Reading a Charged Patch: Helix Mutations Against an FCP1 Homology Domain

The most distinctive residue at this site is an arginine on a strand of the target, with a tyrosine close by on either side of it in the sequence. It offers a binder a positive charge framed by aromatic rings, and much of the surrounding surface is charged too. The target is the FCP1 homology domain-containing protein from Spirochaetia, and the sequence shown may be one domain of it. No laboratory binding data stand behind this text: every structure and every effect is a computed prediction.

Target sequence: MKLVFDMDNTLSDDFGNKLRPGIKPLLERLKKEGHSLILWTNSGRARAIEILKRNELYEFFDTRIYREDYDPENKKLMKDISLIQADILIDDDPAEIAFNQKNKQKAILVKAYRGKEVETDEEETLKIYKAIQKVNKPFWLF

The binder is a minibinder of 80 residues.

Starting design: GLSQADEDAVRAYYERRGEERSVEVPREYRRRDAAARRRGASGGELLALKIATIRKLDKIFSEEVDKLMPMLARLRALLA

Here is the predicted structure of the unmutated complex.
């Protein structure tokens, strides 16, 4: 599947200083299972690239979409994943999730990560993985 | 200590990369997009062109960031 990840408060805290516990193993596992990973962030290109490289996340993504690519005039345009033929959005912003669900796209709301290293954040990563597996599992195979 | 020639080379590098990402790449994209639309290209073909352009910009910016990473790391240490 094509999986779209937000960056801020999904992969990392507000400043790219701490990664959500368990997020790097999750991305590694999804790549190993054959998923295509796409980054889609409202962050500016230079800031996002620096954060991704500093945290060794840059190479996980086949494509990276930054604010300048989809919302260059900063008009608060929504991340419509149907425009890139993606399967699932993973994002902490309830408005992005609601927009895509209304547009009949699969979307997983994650708890915004703000830099705390608590057990519940590892549970959030497991929840994300299980939700992805439910979409990936063909029901016609029982 | 960088010599004047070394400073000029660094400046020329970033000026060239800026021209590529801000002028040349967008101009080529607009030309190809307009041509594709005149041929009646599908939505899928237009999307593929846009994604390819994004990846090309991404590569240029990625290389610029790589050259600045040591300085950025030092600045973060000073501001911590």

The arginine is target Arg64, and its neighbors are target Tyr58 and Tyr66. In the starting model, the binder's long second helix does most of the work. Its Asp58 pairs with target Arg64 and hydrogen-bonds to both tyrosines. Toward one end of the helix, Leu47, Ile51 and Ile54 lie against target strand and loop residues. Toward the other, Ser62, Val65, Asp66, Met69 and Arg76 meet a target helix that carries Ile49, Glu50, Lys53 and Arg54. Each step below changes the current lead, which at first is this design.

The first step is Asp58Lys, in the middle of the binder's second helix. It is predicted to impair binding severely, so the starting design stays the lead. Asp58 had a salt bridge with target Arg64 and hydrogen bonds to target Tyr58 and Tyr66. With lysine the model finds no reliable placement, probably because a positive charge now faces the positive Arg64.

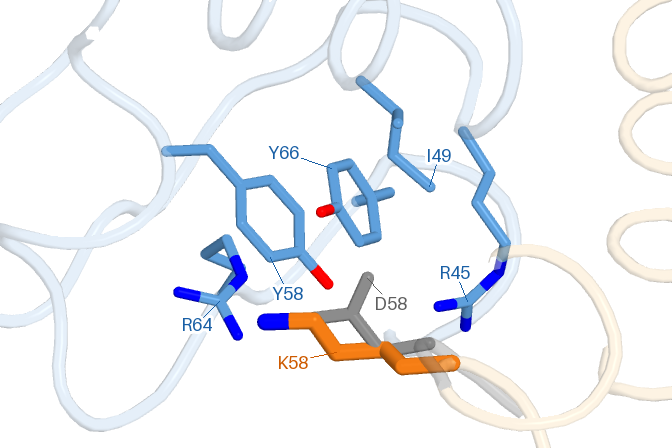
Asp58Lys laid onto the earlier design's pose, with the old side chain in gray, the new one in orange, and target Arg45, Ile49, Tyr58, Arg64 and Tyr66 in blue. Dashes in these pictures mark polar contacts in a single prediction; the text follows the consensus of the predictions, so the two can differ.

Next comes Arg76Leu, near the end of the same helix. Computed binding goes down, and the lead is unchanged. The arginine had a salt bridge with target Glu50, though it also sat near the like-charged target Arg54. Leucine cannot pair with Glu50, which may be why the predicted complex loses its definition.

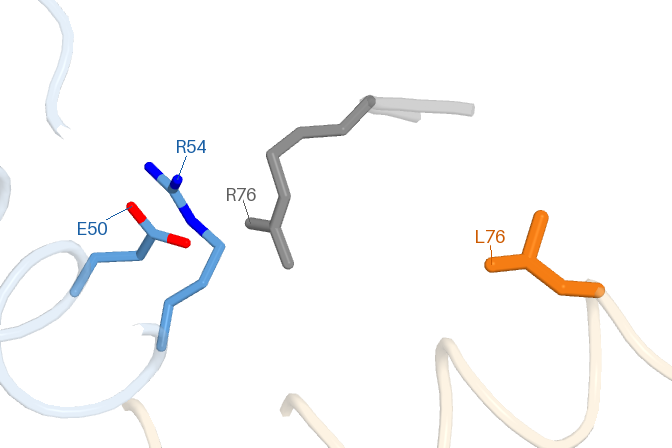
Arg76Leu laid onto the earlier design's pose, shown with target Glu50 and Arg54.

The mutation Ile54Val trims a side chain that rests against target Asp69. Computed binding stays about level, so the lead keeps its isoleucine. Valine makes the same contact with Asp69. The two side chains are both greasy and close in size, which likely explains the tie.

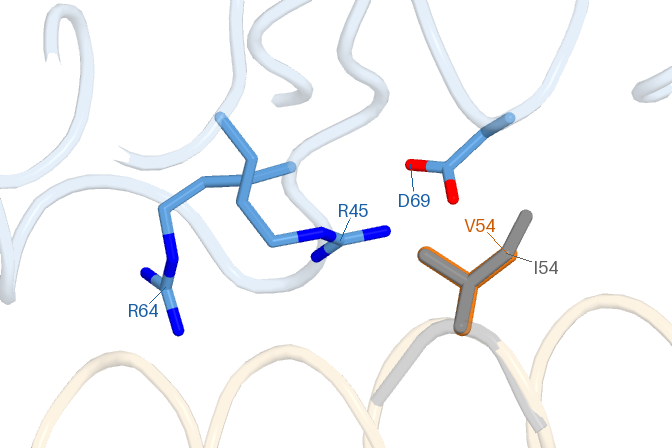
Ile54Val, shown with target Arg45, Arg64 and Asp69.

Asp58Trp returns to the residue facing target Arg64. It is predicted to diminish binding drastically, and the lead stands. Tryptophan is aromatic, like the nearby target tyrosines, but it is bulky and carries no charge to pair with Arg64. That loss probably matters here, and the model offers no trustworthy pose from which to read new contacts.

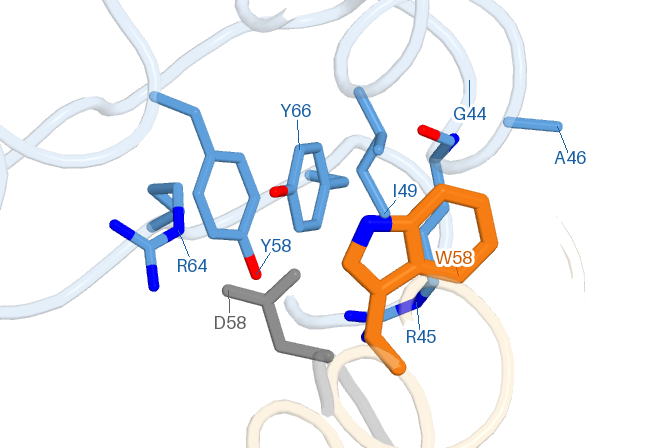
Asp58Trp laid onto the earlier design's pose, shown with target Gly44, Arg45, Ala46, Ile49, Tyr58, Arg64 and Tyr66.

Leu79Phe sits at the far end of the second helix. The prediction barely moves, and the lead is kept. Neither leucine nor phenylalanine has a lasting contact with the target, so a neutral result is unsurprising. Asp58 no longer packs against target Arg64 in this model, a shift with no visible cost.

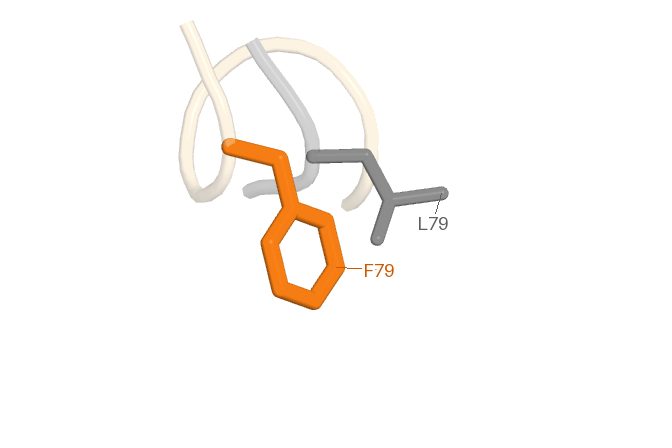
Leu79Phe, where no target residue is close enough to be drawn.

With Arg76Ala, the binder's Arg76 changes again, this time to a very small side chain. The mutation is predicted to impair binding, and the lead remains. Alanine makes no steady contact with the target, so the salt bridge with target Glu50 is gone. Elsewhere, Asp58 gains a salt bridge with target Arg45 and Val65 reaches target Lys53, while Leu47 loses target Gln85 and Met69 loses Lys53. Losing the charge pair with Glu50 is the likeliest reason, and it fits the leucine result too.

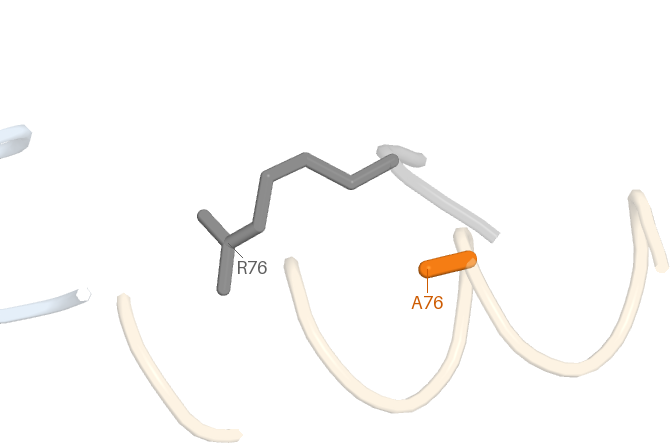
Arg76Ala with the old binder laid onto the new pose, where no target residue is close enough to be drawn.

Ser62Phe places a large aromatic ring one helical turn from Asp58. Computed binding goes down steeply, and the lead does not change. The serine had a hydrogen bond to target Lys53 and lay against target Tyr58. Phenylalanine cannot make that hydrogen bond and needs far more room, either of which may explain why no dependable pose emerges.

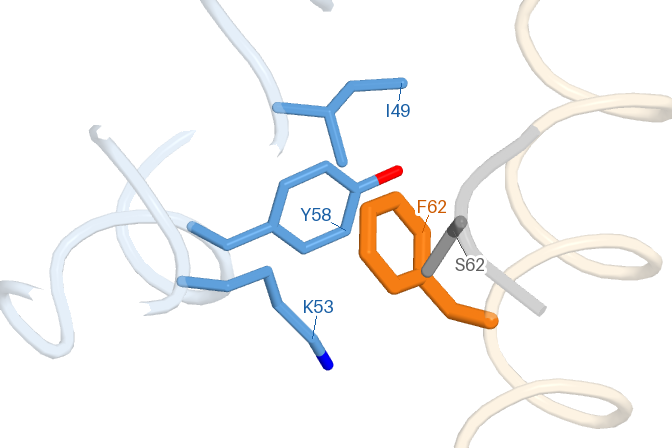
Ser62Phe, shown with target Ile49, Lys53 and Tyr58.

Val65Ser swaps a greasy side chain for a small polar one. It is predicted to diminish binding, leaving the lead as it was. The valine packed against target Ile49 and Glu50. Serine gives up hydrophobic surface next to Ile49, a plausible cause of the loss, and the model no longer places the binder with confidence.

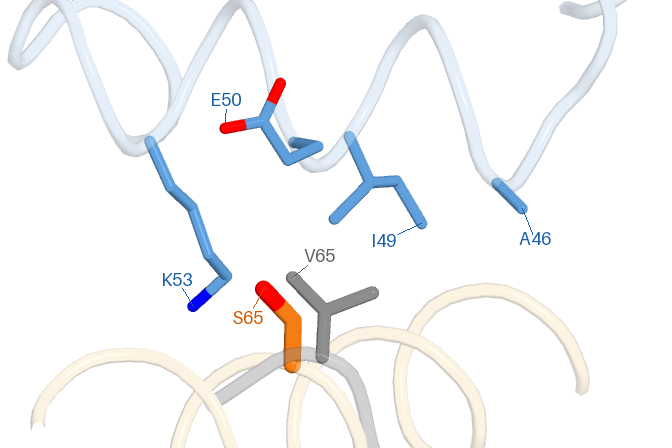
Val65Ser, shown with target Ala46, Ile49, Glu50 and Lys53.

Arg74Leu lies on the second helix, at a position without a steady target contact. It is predicted to boost binding by a wide margin and becomes the current lead. The new leucine does not touch the target steadily either. Elsewhere, Leu57 now packs against target Arg45, and Glu15 on the first helix against target Ala46, though Glu15 also comes near the like-charged target Glu68. These changes do not clearly account for so large a gain.

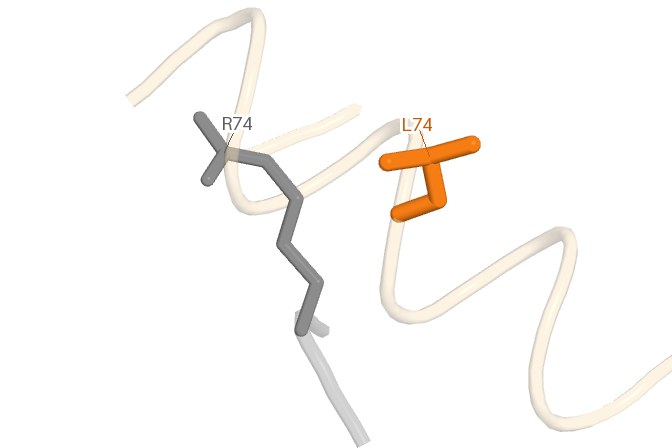
Arg74Leu with the old binder laid onto the new pose, where no target residue is close enough to be drawn.

Arg55Lys keeps a positive charge beside the target's strand. Computed binding is essentially unchanged, so the lead retains arginine. That arginine hydrogen-bonds to target Thr63 and to the backbone of target Asp62, whereas lysine only grazes the same residues. The contacts alone would suggest a loss; the preserved charge may help to offset it.

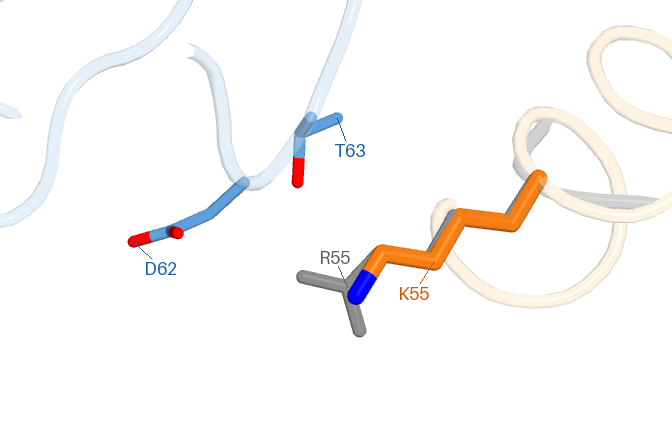
Arg55Lys, shown with target Asp62 and Thr63.

Leu68Met exchanges one hydrophobic side chain for another, near target Glu50. Computed binding goes up, and the mutation is carried forward in a new lead. Leucine made only marginal contact with Glu50, while methionine packs against it. The longer, more flexible side chain probably accounts for the better reach.

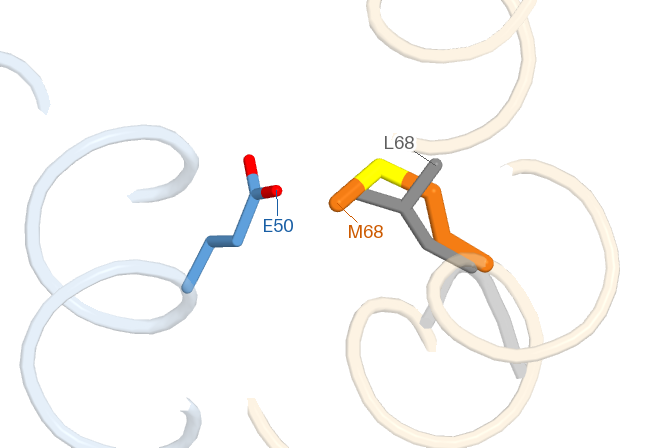
Leu68Met, shown with target Glu50.

Ser62Asp puts a negative charge near target Lys53. It is predicted to impair binding badly, and the lead holds. Yet the aspartate forms a salt bridge with Lys53 and still packs against target Tyr58, so on paper the contacts look at least as good as the serine's. They do not explain the result.

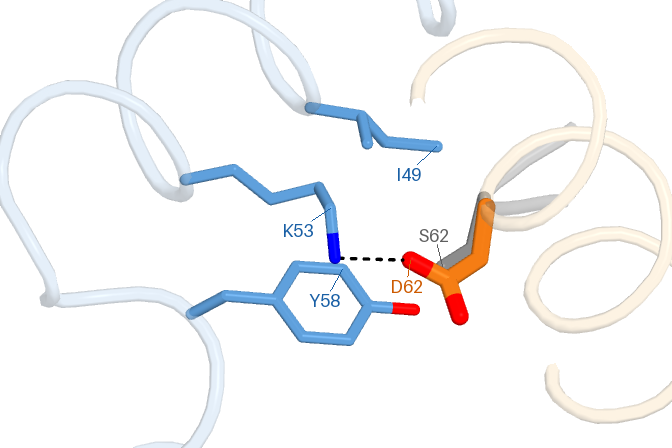
Ser62Asp, shown with target Ile49, Lys53 and Tyr58.

Lys50Glu reverses a charge near the start of the second helix. The predicted loss is large, and the lead is retained. The lysine made only slight contact with target Asp69. Glutamate brings a negative charge toward that negative residue, and repulsion is a reasonable suspect, although the model yields no firm pose to confirm it.

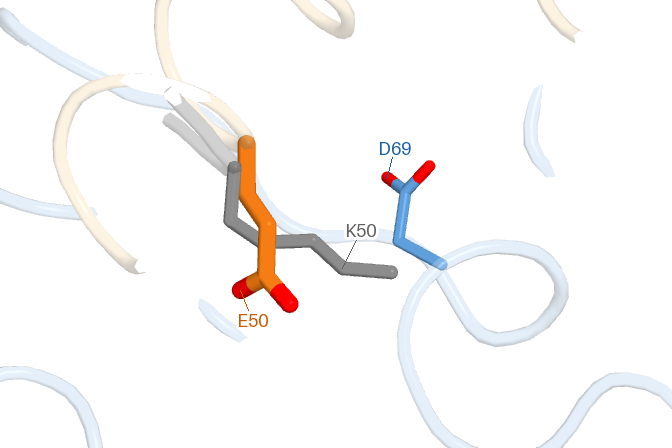
Lys50Glu laid onto the earlier design's pose, shown with target Asp69.

Asp58Gln offers a polar but neutral side chain to target Arg64. It is predicted to impair binding heavily, so aspartate stays in the lead. Glutamine can still hydrogen-bond, but it has no negative charge for Arg64. That missing charge is the likely problem, and again the predicted pose is unreliable.

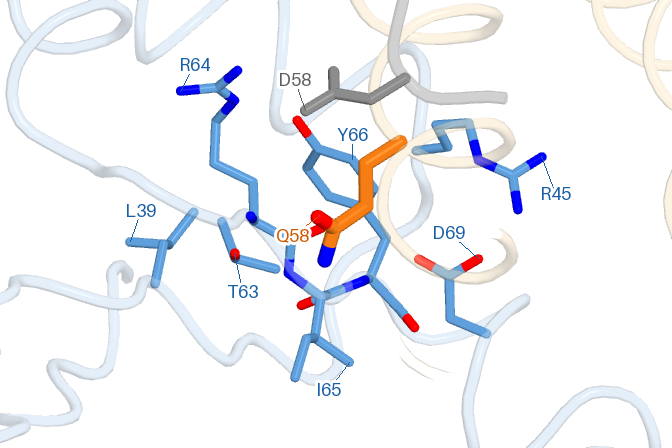
Asp58Gln laid onto the earlier design's pose, shown with target Leu39, Arg45, Thr63, Arg64, Ile65, Tyr66 and Asp69.

Asp58Ser tries a smaller neutral side chain at the same position. Computed binding falls sharply once more, and the lead persists. This variant is informative because serine keeps the hydrogen bonds to target Tyr58 and Tyr66. What disappears is the salt bridge with target Arg64, along with the packing around it. The tyrosine hydrogen bonds alone are apparently not enough.

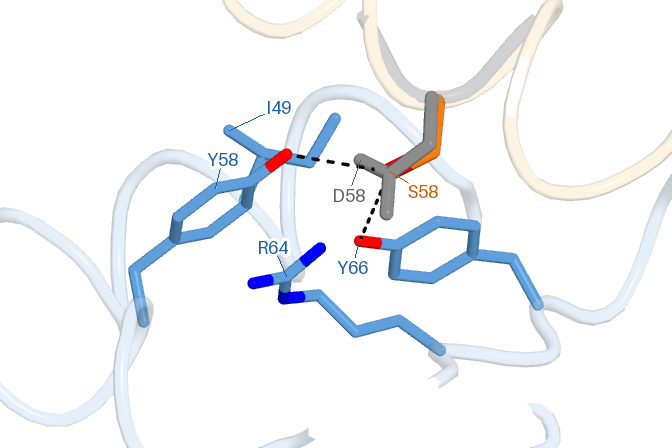
Asp58Ser, shown with target Ile49, Tyr58, Arg64 and Tyr66.

Arg11Tyr moves to the binder's first helix. It is predicted to improve binding and becomes the new lead. The arginine had a salt bridge with target Glu50. Tyrosine hydrogen-bonds to Glu50 instead and packs against target Ala46 and Arg47 as well, so its broad aromatic surface may more than repay the lost charge pair. Nearby, Glu15 gains a salt bridge with target Arg45 and a hydrogen bond to the backbone of Ala46, and Val65 packs on Ala46, while Leu57 gives up its contact with Arg45.

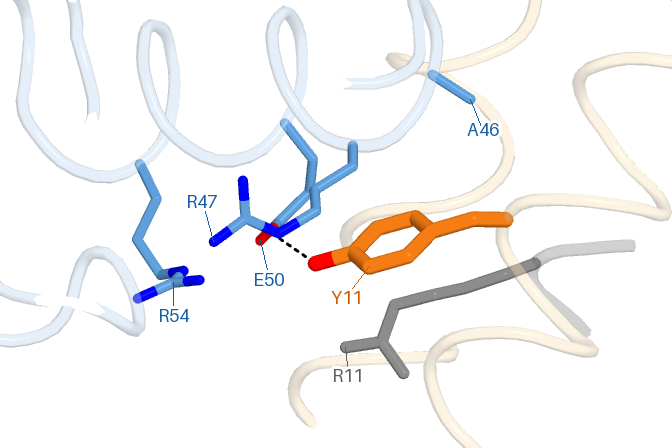
Arg11Tyr, shown with target Ala46, Arg47, Glu50 and Arg54.

Ser62Tyr brings an aromatic ring with a hydroxyl group to the position facing target Lys53. It is predicted to diminish binding, and the lead is not replaced. Tyrosine packs against target Lys53 and Tyr58 but loses the serine's hydrogen bond to Lys53. Gln4 also gains target Phe15, and Leu57 regains Arg45. The added contacts do not rescue the design, perhaps because the larger side chain fits poorly here.

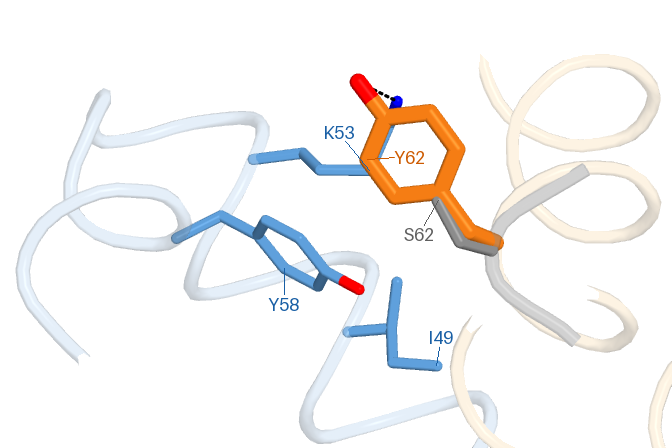
Ser62Tyr, shown with target Ile49, Lys53 and Tyr58.

The overall best design is therefore the lead carrying Arg74Leu, Leu68Met and Arg11Tyr, predicted to bind far better than the starting design.

Final design: GLSQADEDAVYAYYERRGEERSVEVPREYRRRDAAARRRGASGGELLALKIATIRKLDKIFSEEVDKMMPMLALLRALLA

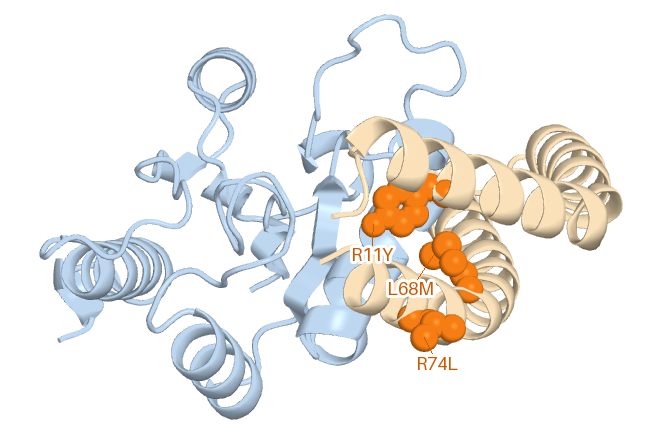
The whole final complex, with the target in pale blue, the binder in pale orange, and the side chains that differ from the start as orange spheres.

What does this target want from a binder? Above all, the predictions favor an aspartate at binder position 58, facing target Arg64 and its tyrosine neighbors. Positive, aromatic and neutral polar replacements all fare much worse, and keeping the tyrosine hydrogen bonds does not make up for the missing charge.

Around target Glu50, the predictions favor arginine at position 76, where both uncharged replacements lose ground, tyrosine at position 11, and methionine at position 68. Position 65 seems to need a hydrophobic side chain against target Ile49, though only serine was tried there. Position 62 favors a small, neutral serine by target Lys53: phenylalanine, tyrosine and aspartate all do worse, and the aspartate result remains unexplained.

Some positions are more forgiving. Valine serves as well as isoleucine at 54, and lysine as well as arginine at 55. Leucine at 74 is strongly favored over arginine, but for reasons the contacts do not reveal. The things to avoid are a positive or neutral side chain opposite Arg64, a negative one at position 50 near target Asp69, and bulk at position 62.